# Fitting a minibinder to a pseudouridine synthase

The target, a pseudouridine synthase from Gammaproteobacteria, posed a mixed chemical problem. Its site combined a strand offering backbone hydrogen bonds, a patch of aliphatic and aromatic side chains, and several arginines and lysines. Covering such a surface means displacing water, so a binder has to fit the nonpolar parts while supplying partners for the polar groups it buries.

Target sequence: MSLDILHIDDDLVVVNKPSGLLVHRTDLAKHEQDAVVQRLNEQLGRWVYPVHRLDRATSGVLVMALKDDVARHLGGQFMERSTGKNYLAIVRGHTASDGVIDYPLAKLNEEKGRARFKIEGTEKEAISHFQTLESFQIPVPVSRYEQMRLSLVSVEPEQGRTHQIRRHFKHIFHPLLGDTRYGCRHHNQAMRDHWSQDLRLMLHAEQLSFTHPVNQQRIAVSAPMPDDMSALLDSLRTQTFN

Starting binder, 66 residues: RRRAIRLRYPNIEEYLEWLEDAMDDDDDEESREAIEAIAEDAIEHFASLGEDVEAIRRLLRRYLRR

Structure prediction before any mutation:
């Protein structure tokens, strides 16, 4: 199945990754054939080089290099934090107007190919900036609350630590809706019952900016909000009361 | 450097609502440390605005003794 190409030139390609698709295979060569790299190789008829990644469940902007030297240059930009990143998320509760989550994150132990446990003493700097774009209150009972509260937030992480936004928002008691690892089980179940059994992680990589490795121009690419996320927001707006 | 988590609620009443919800959520060591750090930042912020922060201090003391 072909990927939505947001930008392509001789040196790089930018796609809108769908939720649920891996960026590349690691220990899945036997059974899992479906990843961004494999789809692009087939779609473009040439090899692509991953330079960063999104979580499997995260949707949005993803850049791949078409040349080895371009891959090294782009990879360097992610390591040096000279890229610009913006995400959209739907989170539990009413968030502050804006905030800074400056909280170091430990590496996660990978057991059987999955990140499971924090490795103590491996904390690395992790800083996420956010602002609330919209708040919702709907007549859906959840846990001890008679009404469910949610917020749409814009998030700018300074690094790309594993699960950074998901872990940071859990840490401030605003876990992401649809997150099965760090989320609120009761909110996720209530939304599955009330809205859709297909609820997924409500995290979208909305914009990525970087310097083009060959022509040195600044590029900014935006991915449109996924249809399911837009439909959920429309539903929340219709149901929200003051 | 020691950077704190900074959550800028528009007023102390909305902050207190968040604080009570957070105290009723997870009750492990990481959660308690997060609440304490966030509350200390909020106390400094609201006090600098001339607000009476004793309600925050009272809730935090009660929470940390549980």
């Amino acid at each position: 199945m072909s990927l939505d190409i947001l930008h392509i030139d001789d040196d790089l390609v930018v796609v809108n990754k769908p939720s649920g698709l891996l960026v590349h295979r690691t220990d899945l060569a036997k059974h899992e054939q479906d990843a961004v790299v494999q789809r692009l190789n087939e779609q473009l008829g040439r090899w692509v080089y991953p330079v960063h990644r999104l979580d499997r469940a995260t949707s949005g902007v993803l850049v791949m290099a078409l040349k080895d030297d371009v891959a090294r240059h782009l990879g360097g930009q992610f390591m040096e934090r000279s890229t610009g990143k913006n995400y959209l998320a739907i989170v539990r509760g009413h968030t502050a107007s804006d905030g800074v989550i400056d909280y170091p994150l430990a590496k996660l132990n990978e057991e059987k190919g999955r990140a499971r446990f924090k490795i103590e003493g491996t904390e690395k700097e992790a800083i996420s900036h956010f602002q609330t774009l919209e708040s919702f209150q709907i007549p859906v009972p959840v846990s001890r609350y008679e009404q469910m509260r949610l917020s749409l937030v814009s998030v700018e992480p300074e690094q790309g630590r594993t699960h950074q936004i998901r872990r940071h928002f859990k840490h401030i008691f605003h876990p992401l809706l649809g997150d099965t690892r760090y989320g609120c089980r009761h909110h996720n179940q209530a939304m599955r019952d009330h809205w859709s059994q297909d609820l997924r992680l409500m995290l979208h990589a909305e914009q990525l900016s970087f310097t083009h490795p060959v022509n040195q121009q600044r590029i900014a690419v935006s991915a449109p909000m996924p249809d399911d996320m837009s439909a959920l927001l429309d539903s929340l707006r219709t149901q929200t009361f003051n | 450097r020691r950077r704190a988590i900074r959550l800028r609620y528009p007023n102390i009443e909305e902050y207190l609502e968040w604080l009570e919800d957070a105290m009723d959520d997870d009750d492990d060591e990481e959660s308690r440390e997060a609440i304490e750090a966030i509350a200390e930042d909020a106390i400094e912020h609201f006090a600098s605005l001339g607000e009476d922060v004793e309600a925050i201090r009272r809730l935090l003391r009660r929470y940390l003794r549980r």

Every structure and effect on binding described here was computed, and should be read as a presumably reasonable guess rather than a measurement. Each step made one or more substitutions in the best binder so far, called the template.

## 1. Tyr9→Asp

Tyr9, in the loop after the binder's strand, lay against target Thr95 and Ala96 and hydrogen-bonded to target His174. With Tyr9→Asp, the binder was predicted to underperform the template by a wide margin. No reliable complex emerged. Aspartate probably lacked both the ring's packing surface and its reach.

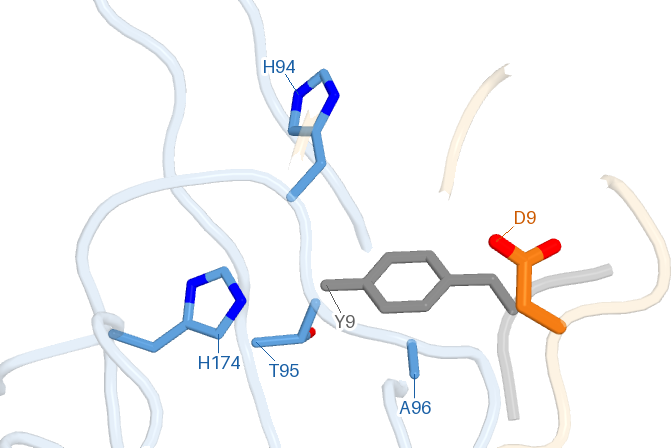
Tyr9→Asp overlaid on the template's pose, with the old side chain gray, the new one orange, and target His94, Thr95, Ala96 and His174 blue. Each close-up shows one of several predicted models, with close polar atoms joined by dashes; the description keeps to bonds found in a majority of the models.

## 2. Ile5→Gln

Ile5, on the binder's strand, touched target Ile101 and Ile172. Predicted binding after Ile5→Gln was much weaker, and the binder could not be placed with confidence. A flexible, polar side chain may have fitted poorly against the two isoleucines.

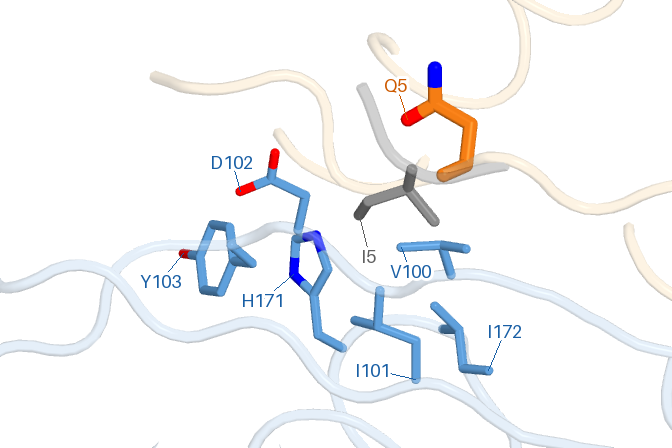
Ile5→Gln, with target Ile101, His171 and Ile172 among the residues shown.

## 3. Ile5→Asp and Ile35→Glu

This step changed Ile5, the partner of target Ile101 and Ile172, together with Ile35, which met target Phe173 from the binder's second helix. As I read the prediction, the pair was a large loss for binding. There was no dependable pose. Placing carboxylates against nonpolar surfaces was probably costly, although the two effects could not be separated.

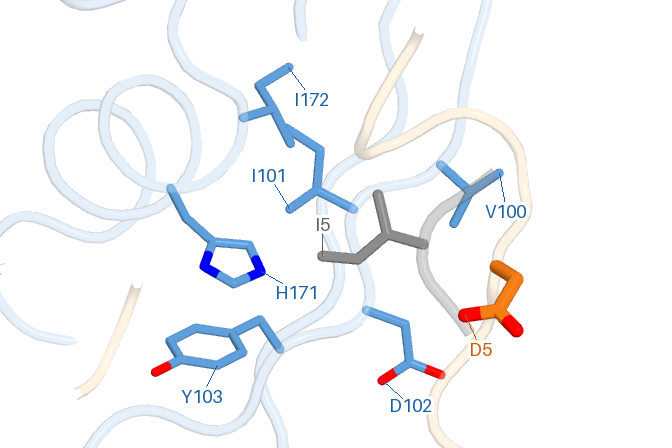
Ile5→Asp, shown with target Val100 through Tyr103, His171 and Ile172.

## 4. Leu7→Ser

Leu7 extended from the binder's strand to target Phe130 and Ile172. Once assessed, Leu7→Ser fell far short of the template in predicted binding, leaving the binder's position uncertain. Serine was presumably too small and polar to bridge those hydrophobic side chains.

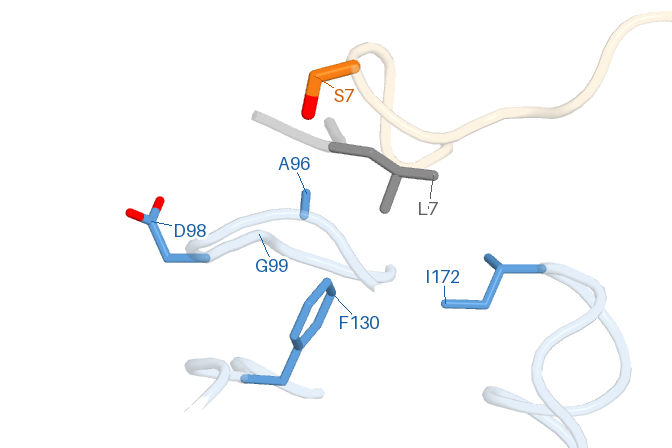
Leu7→Ser, shown with target Ala96, Asp98, Gly99, Phe130 and Ile172.

## 5. Leu7→Pro and Glu30→Asp

While binder Leu7 contacted target Phe130 and Ile172, Glu30 in the second helix formed a salt bridge with target Lys118. It also hydrogen-bonded to target Tyr103 and His171, resting against the latter. Computed binding after Leu7→Pro and Glu30→Asp was much weaker.

No trustworthy arrangement was found, and either substitution could have been responsible. Proline tends to distort strands, and aspartate holds its charge one methylene closer to the backbone than glutamate does.

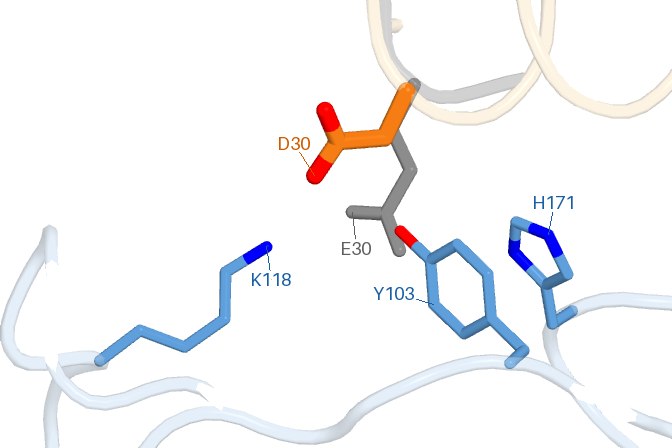
Glu30→Asp overlaid on the template's pose, with target Tyr103, Lys118 and His171.

## 6. Ile5→Met and Asp25→Glu

Binder Ile5 sat against target Ile101 and Ile172, and Asp25, in a binder loop, paired with target Arg92 and touched target Phe173. I took the modelled result of Ile5→Met with Asp25→Glu as a heavy loss for binding. The complex was too uncertain to interpret. Both substitutions preserved general chemical character, which suggested that shape mattered at one position at least.

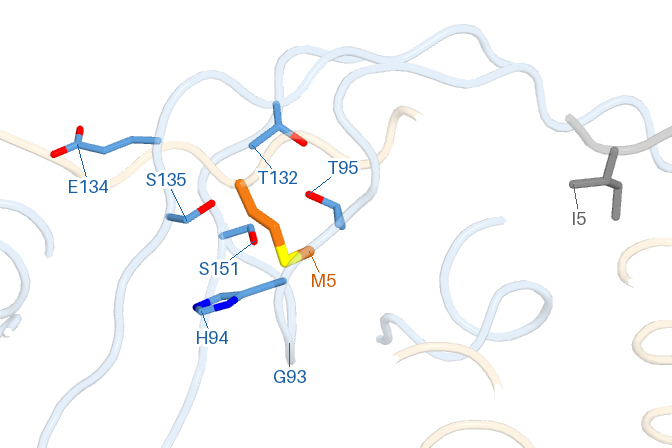
Ile5→Met overlaid on the template's pose, with target residues including His94, Thr95, Thr132 and Glu134.

## 7. Ile5→Leu

Here the binder isoleucine facing target Ile101 and Ile172 was exchanged for its isomer. With Ile5→Leu, the binder was predicted to perform far below the template.

Leu5 kept target Ile101 but touched target His171 in place of Ile172. Binder Ala4 gained a backbone hydrogen bond to target Asp102, and binder Glu30 gained packing against target Tyr103. Hydrophobicity alone was apparently insufficient. Isoleucine branches at its β-carbon, which suits strands and gives it a distinct shape, and every replacement tried here lacked that feature.

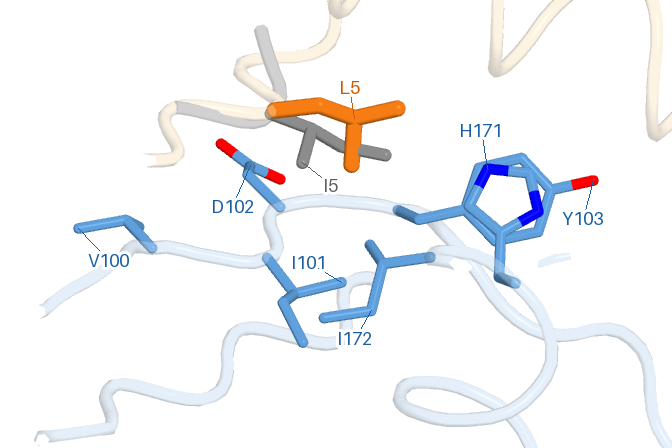
Ile5→Leu, with target residues including Ile101, Asp102, His171 and Ile172.

## 8. Arg3→Pro and Trp18→His

Arg3, in the binder's opening loop, lay against target Asp102 and formed a salt bridge with it. Trp18, in the first helix, contacted target Phe173 and His174 and hydrogen-bonded to both His174 and the backbone of target Ile172. Predicted binding after Arg3→Pro and Trp18→His was stronger, and this variant replaced the starting design as the template.

Pro3 rested on target Tyr103 and Pro104, while His18 kept tryptophan's contacts except the hydrogen bond to target His174. Binder Ala4 gained a backbone hydrogen bond to target Asp102, and binder Glu30 and Ala34 gained packing against target Tyr103 and Phe173, respectively. Binder Leu7 lost touch with target Ile172. Proline may have steadied the entry to the strand, or histidine may have fitted more easily, but neither was tested alone.

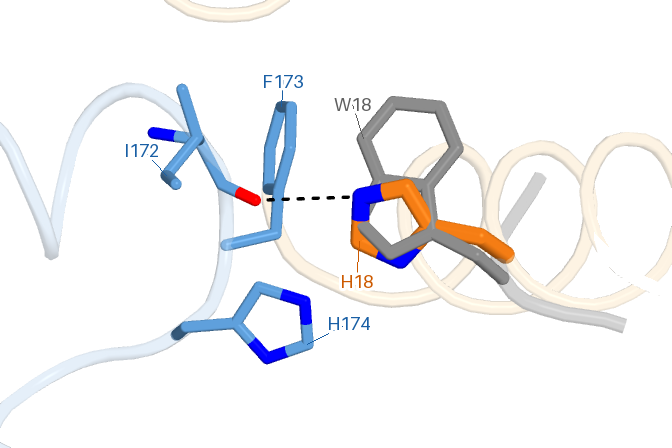
Trp18→His, shown with target Ile172, Phe173 and His174.

## 9. Tyr15→Met

Tyr15, in the binder's first helix, had no consistent contact with the target. To my eye, Tyr15→Met was a gain in predicted binding, and it was carried forward into the template.

Met15 made no lasting contact either, although binder Leu7 again touched target Ile172. Packing within the binder may have adjusted, but the contacts did not establish a cause.

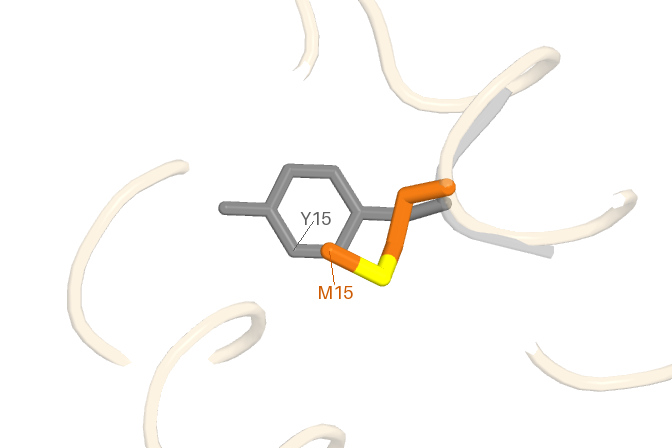
Tyr15→Met, with no target residue near enough to be drawn.

## 10. Arg6→Glu and Tyr9→Glu

Arg6, on the binder's strand, paired through its backbone with target Val100. Binder Tyr9 still contacted target Thr95, Ala96 and His174, and now also hydrogen-bonded to the backbone of target His94. With both changed to glutamate, the binder was predicted to trail the template badly, and no credible pose emerged. Losing the tyrosine was a plausible cause, given step 1, though Glu6 may have contributed.

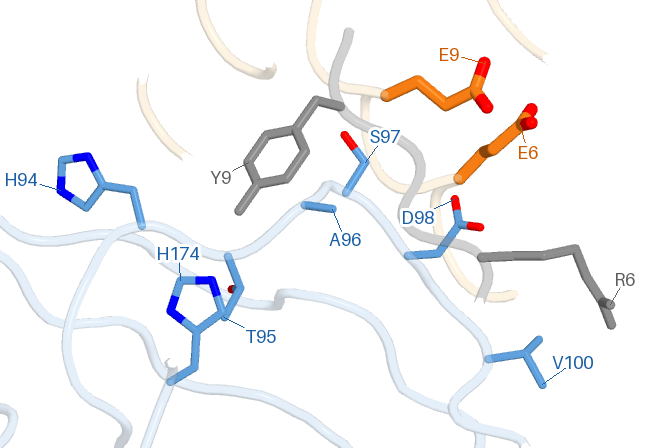
Arg6→Glu and Tyr9→Glu overlaid on the template's pose, with target His94 through Asp98, Val100 and His174.

## 11. Asp25→Glu

Binder Asp25 formed a salt bridge with target Arg92 and touched target Phe173. Computed binding after Asp25→Glu was about the same, so the template kept aspartate.

Glu25 retained the salt bridge without the packing. The links from binder Tyr9 to target His94 and from binder Asp26 to target Lys170 also disappeared. The loop seemed to accommodate either acid, which pointed toward Met5 as the trouble in step 6, albeit on an earlier template.

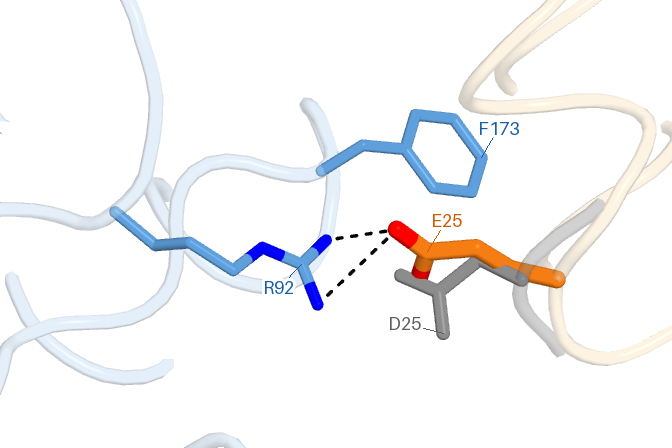
Asp25→Glu, shown with target Arg92 and Phe173.

## 12. His18→Tyr

In this template, binder His18 hydrogen-bonded to the backbone of target Ile172 and both touched and hydrogen-bonded to target His174. I read His18→Tyr as making little difference to predicted binding, and histidine stayed.

Tyr18 kept the backbone bond and the packing but lost the hydrogen bond to target His174. Binder Glu30 switched its hydrogen bond from target His171 to Tyr103, while binder Leu7 and Asp26 lost target Ile172 and Lys170, respectively. An aromatic hydrogen-bond donor appeared sufficient here, a description that also covered the original tryptophan.

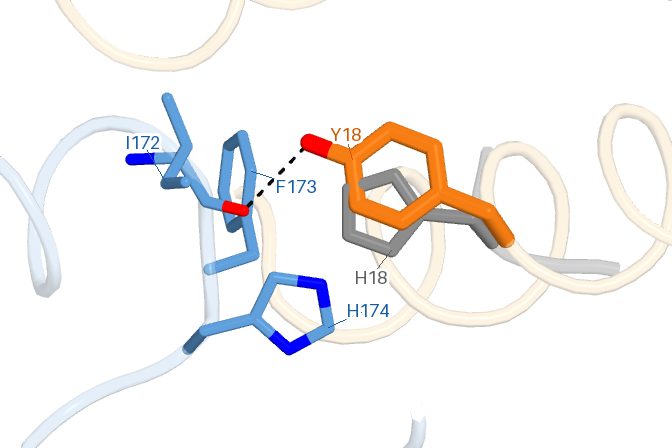
His18→Tyr, shown with target Ile172, Phe173 and His174.

## 13. Arg8→Val

Arg8, on the binder's strand, made backbone hydrogen bonds with target Ser97 and Asp98 and lay against the latter. With Arg8→Val, the modelled binder greatly underperformed the template and had no well-defined placement.

Valine normally suits strands and can make the same backbone bonds, so those bonds did not explain the result. Arginine's length, or its positive charge near target Asp98, may have mattered.

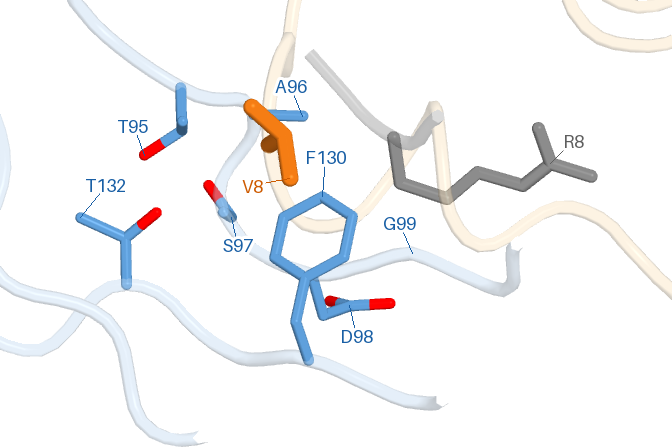
Arg8→Val overlaid on the template's pose, with target Thr95 through Gly99, Phe130 and Thr132.

## 14. Tyr9→Glu and Asp25→Glu

Binder Tyr9 engaged target His94, Thr95, Ala96 and His174, while binder Asp25 met target Arg92 and Phe173. Predicted binding after both became glutamate was much weaker, with no reliable complex to inspect. Because Asp25→Glu alone had changed little on this template, the loss of tyrosine's ring and hydroxyl was the likely cause.

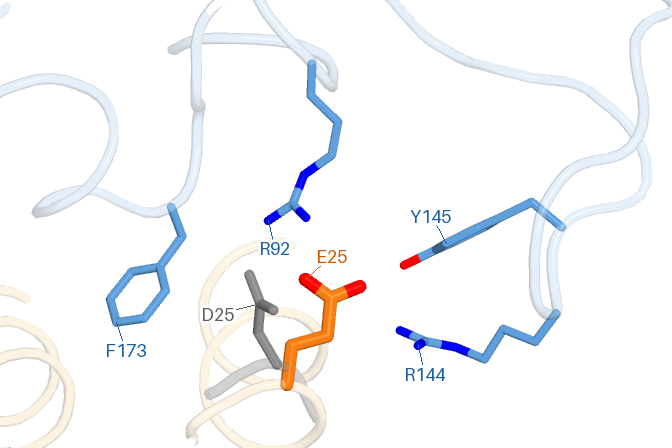
Asp25→Glu overlaid on the template's pose, with target Arg92, Arg144, Tyr145 and Phe173.

## 15. Ala22→Lys

Ala22, in the binder's first helix, set its methyl group against target Phe173. As I saw it, Ala22→Lys was a large loss for computed binding. The binder's position became uncertain, perhaps because a long, charged side chain could not fit beside that ring.

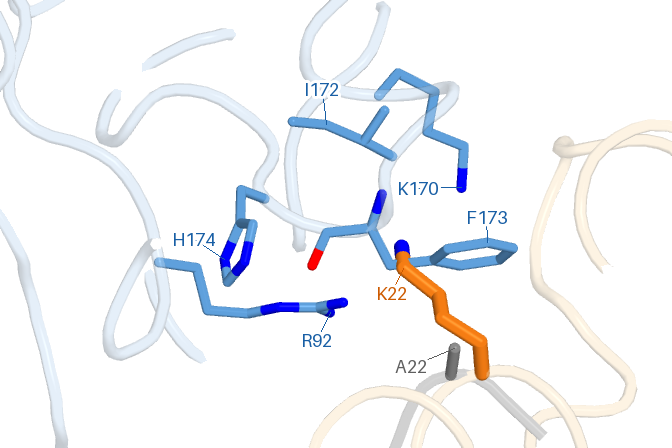
Ala22→Lys overlaid on the template's pose, with target residues including Arg92, Lys170 and Phe173.

## 16. Tyr9→Glu and Ser48→Ala

Binder Tyr9 linked the target's His94 to Ala96 loop with target His174, whereas Ser48, in the binder's second helix, had no regular target partner. With Tyr9→Glu and Ser48→Ala, the binder was predicted to fall far behind the template, and no convincing pose was found. Ala48 was not tested separately, but the result matched every other variant with an acid at position 9.

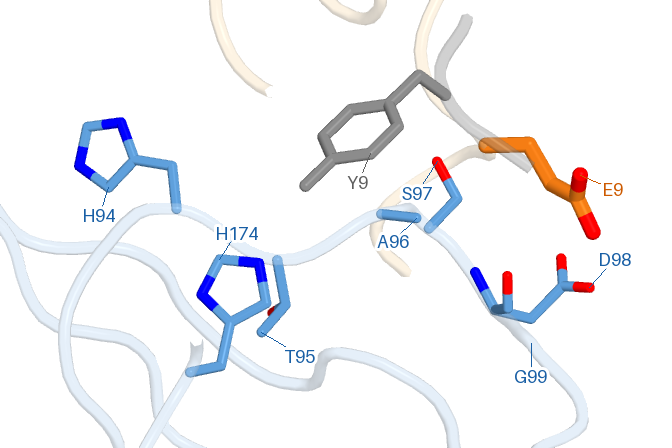
Tyr9→Glu overlaid on the template's pose, with target His94 through Gly99 and His174.

## What this target wanted from a binder

The best design came from step 9 and carried Arg3→Pro, Tyr15→Met and Trp18→His. Its predicted binding was far better than that of the starting design, and its interface was modelled with confidence.

Final sequence: RRPAIRLRYPNIEEMLEHLEDAMDDDDDEESREAIEAIAEDAIEHFASLGEDVEAIRRLLRRYLRR

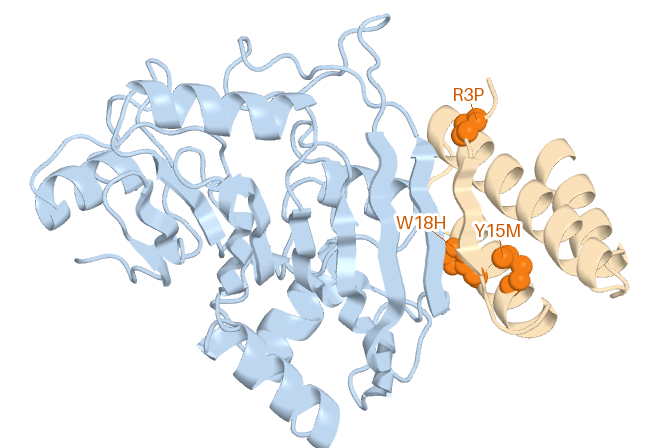
The whole final complex, with the target pale blue, the binder pale orange, and side chains that differ from the start as orange spheres.

The predictions favored a binder strand, Ala4 through Arg8, paired backbone to backbone with the target between Ser97 and Asp102. They preferred isoleucine at binder position 5 against target Ile172, leucine at 7 against target Phe130, arginine at 8 beside target Asp98, and tyrosine at 9 reaching target His94 and His174.

On the binder's helices, they favored an aromatic hydrogen-bond donor at 18 and a small residue at 22, which joined Ser31, Ala34, Ile35 and Ile38 around target Phe173. Binder acids at 17, 21, 24, 25, 26 and 30 met the target's arginines and lysines, although only 25 was varied alone, and it accepted either acid. Binder Pro3 and His18 were favored as a pair, and Met15 apparently helped indirectly.

The predictions argued against acids at binder position 9, serine at 7, valine at 8 and lysine at 22. At position 5 they disfavored even leucine, suggesting that this site selected for side-chain shape as well as chemical class.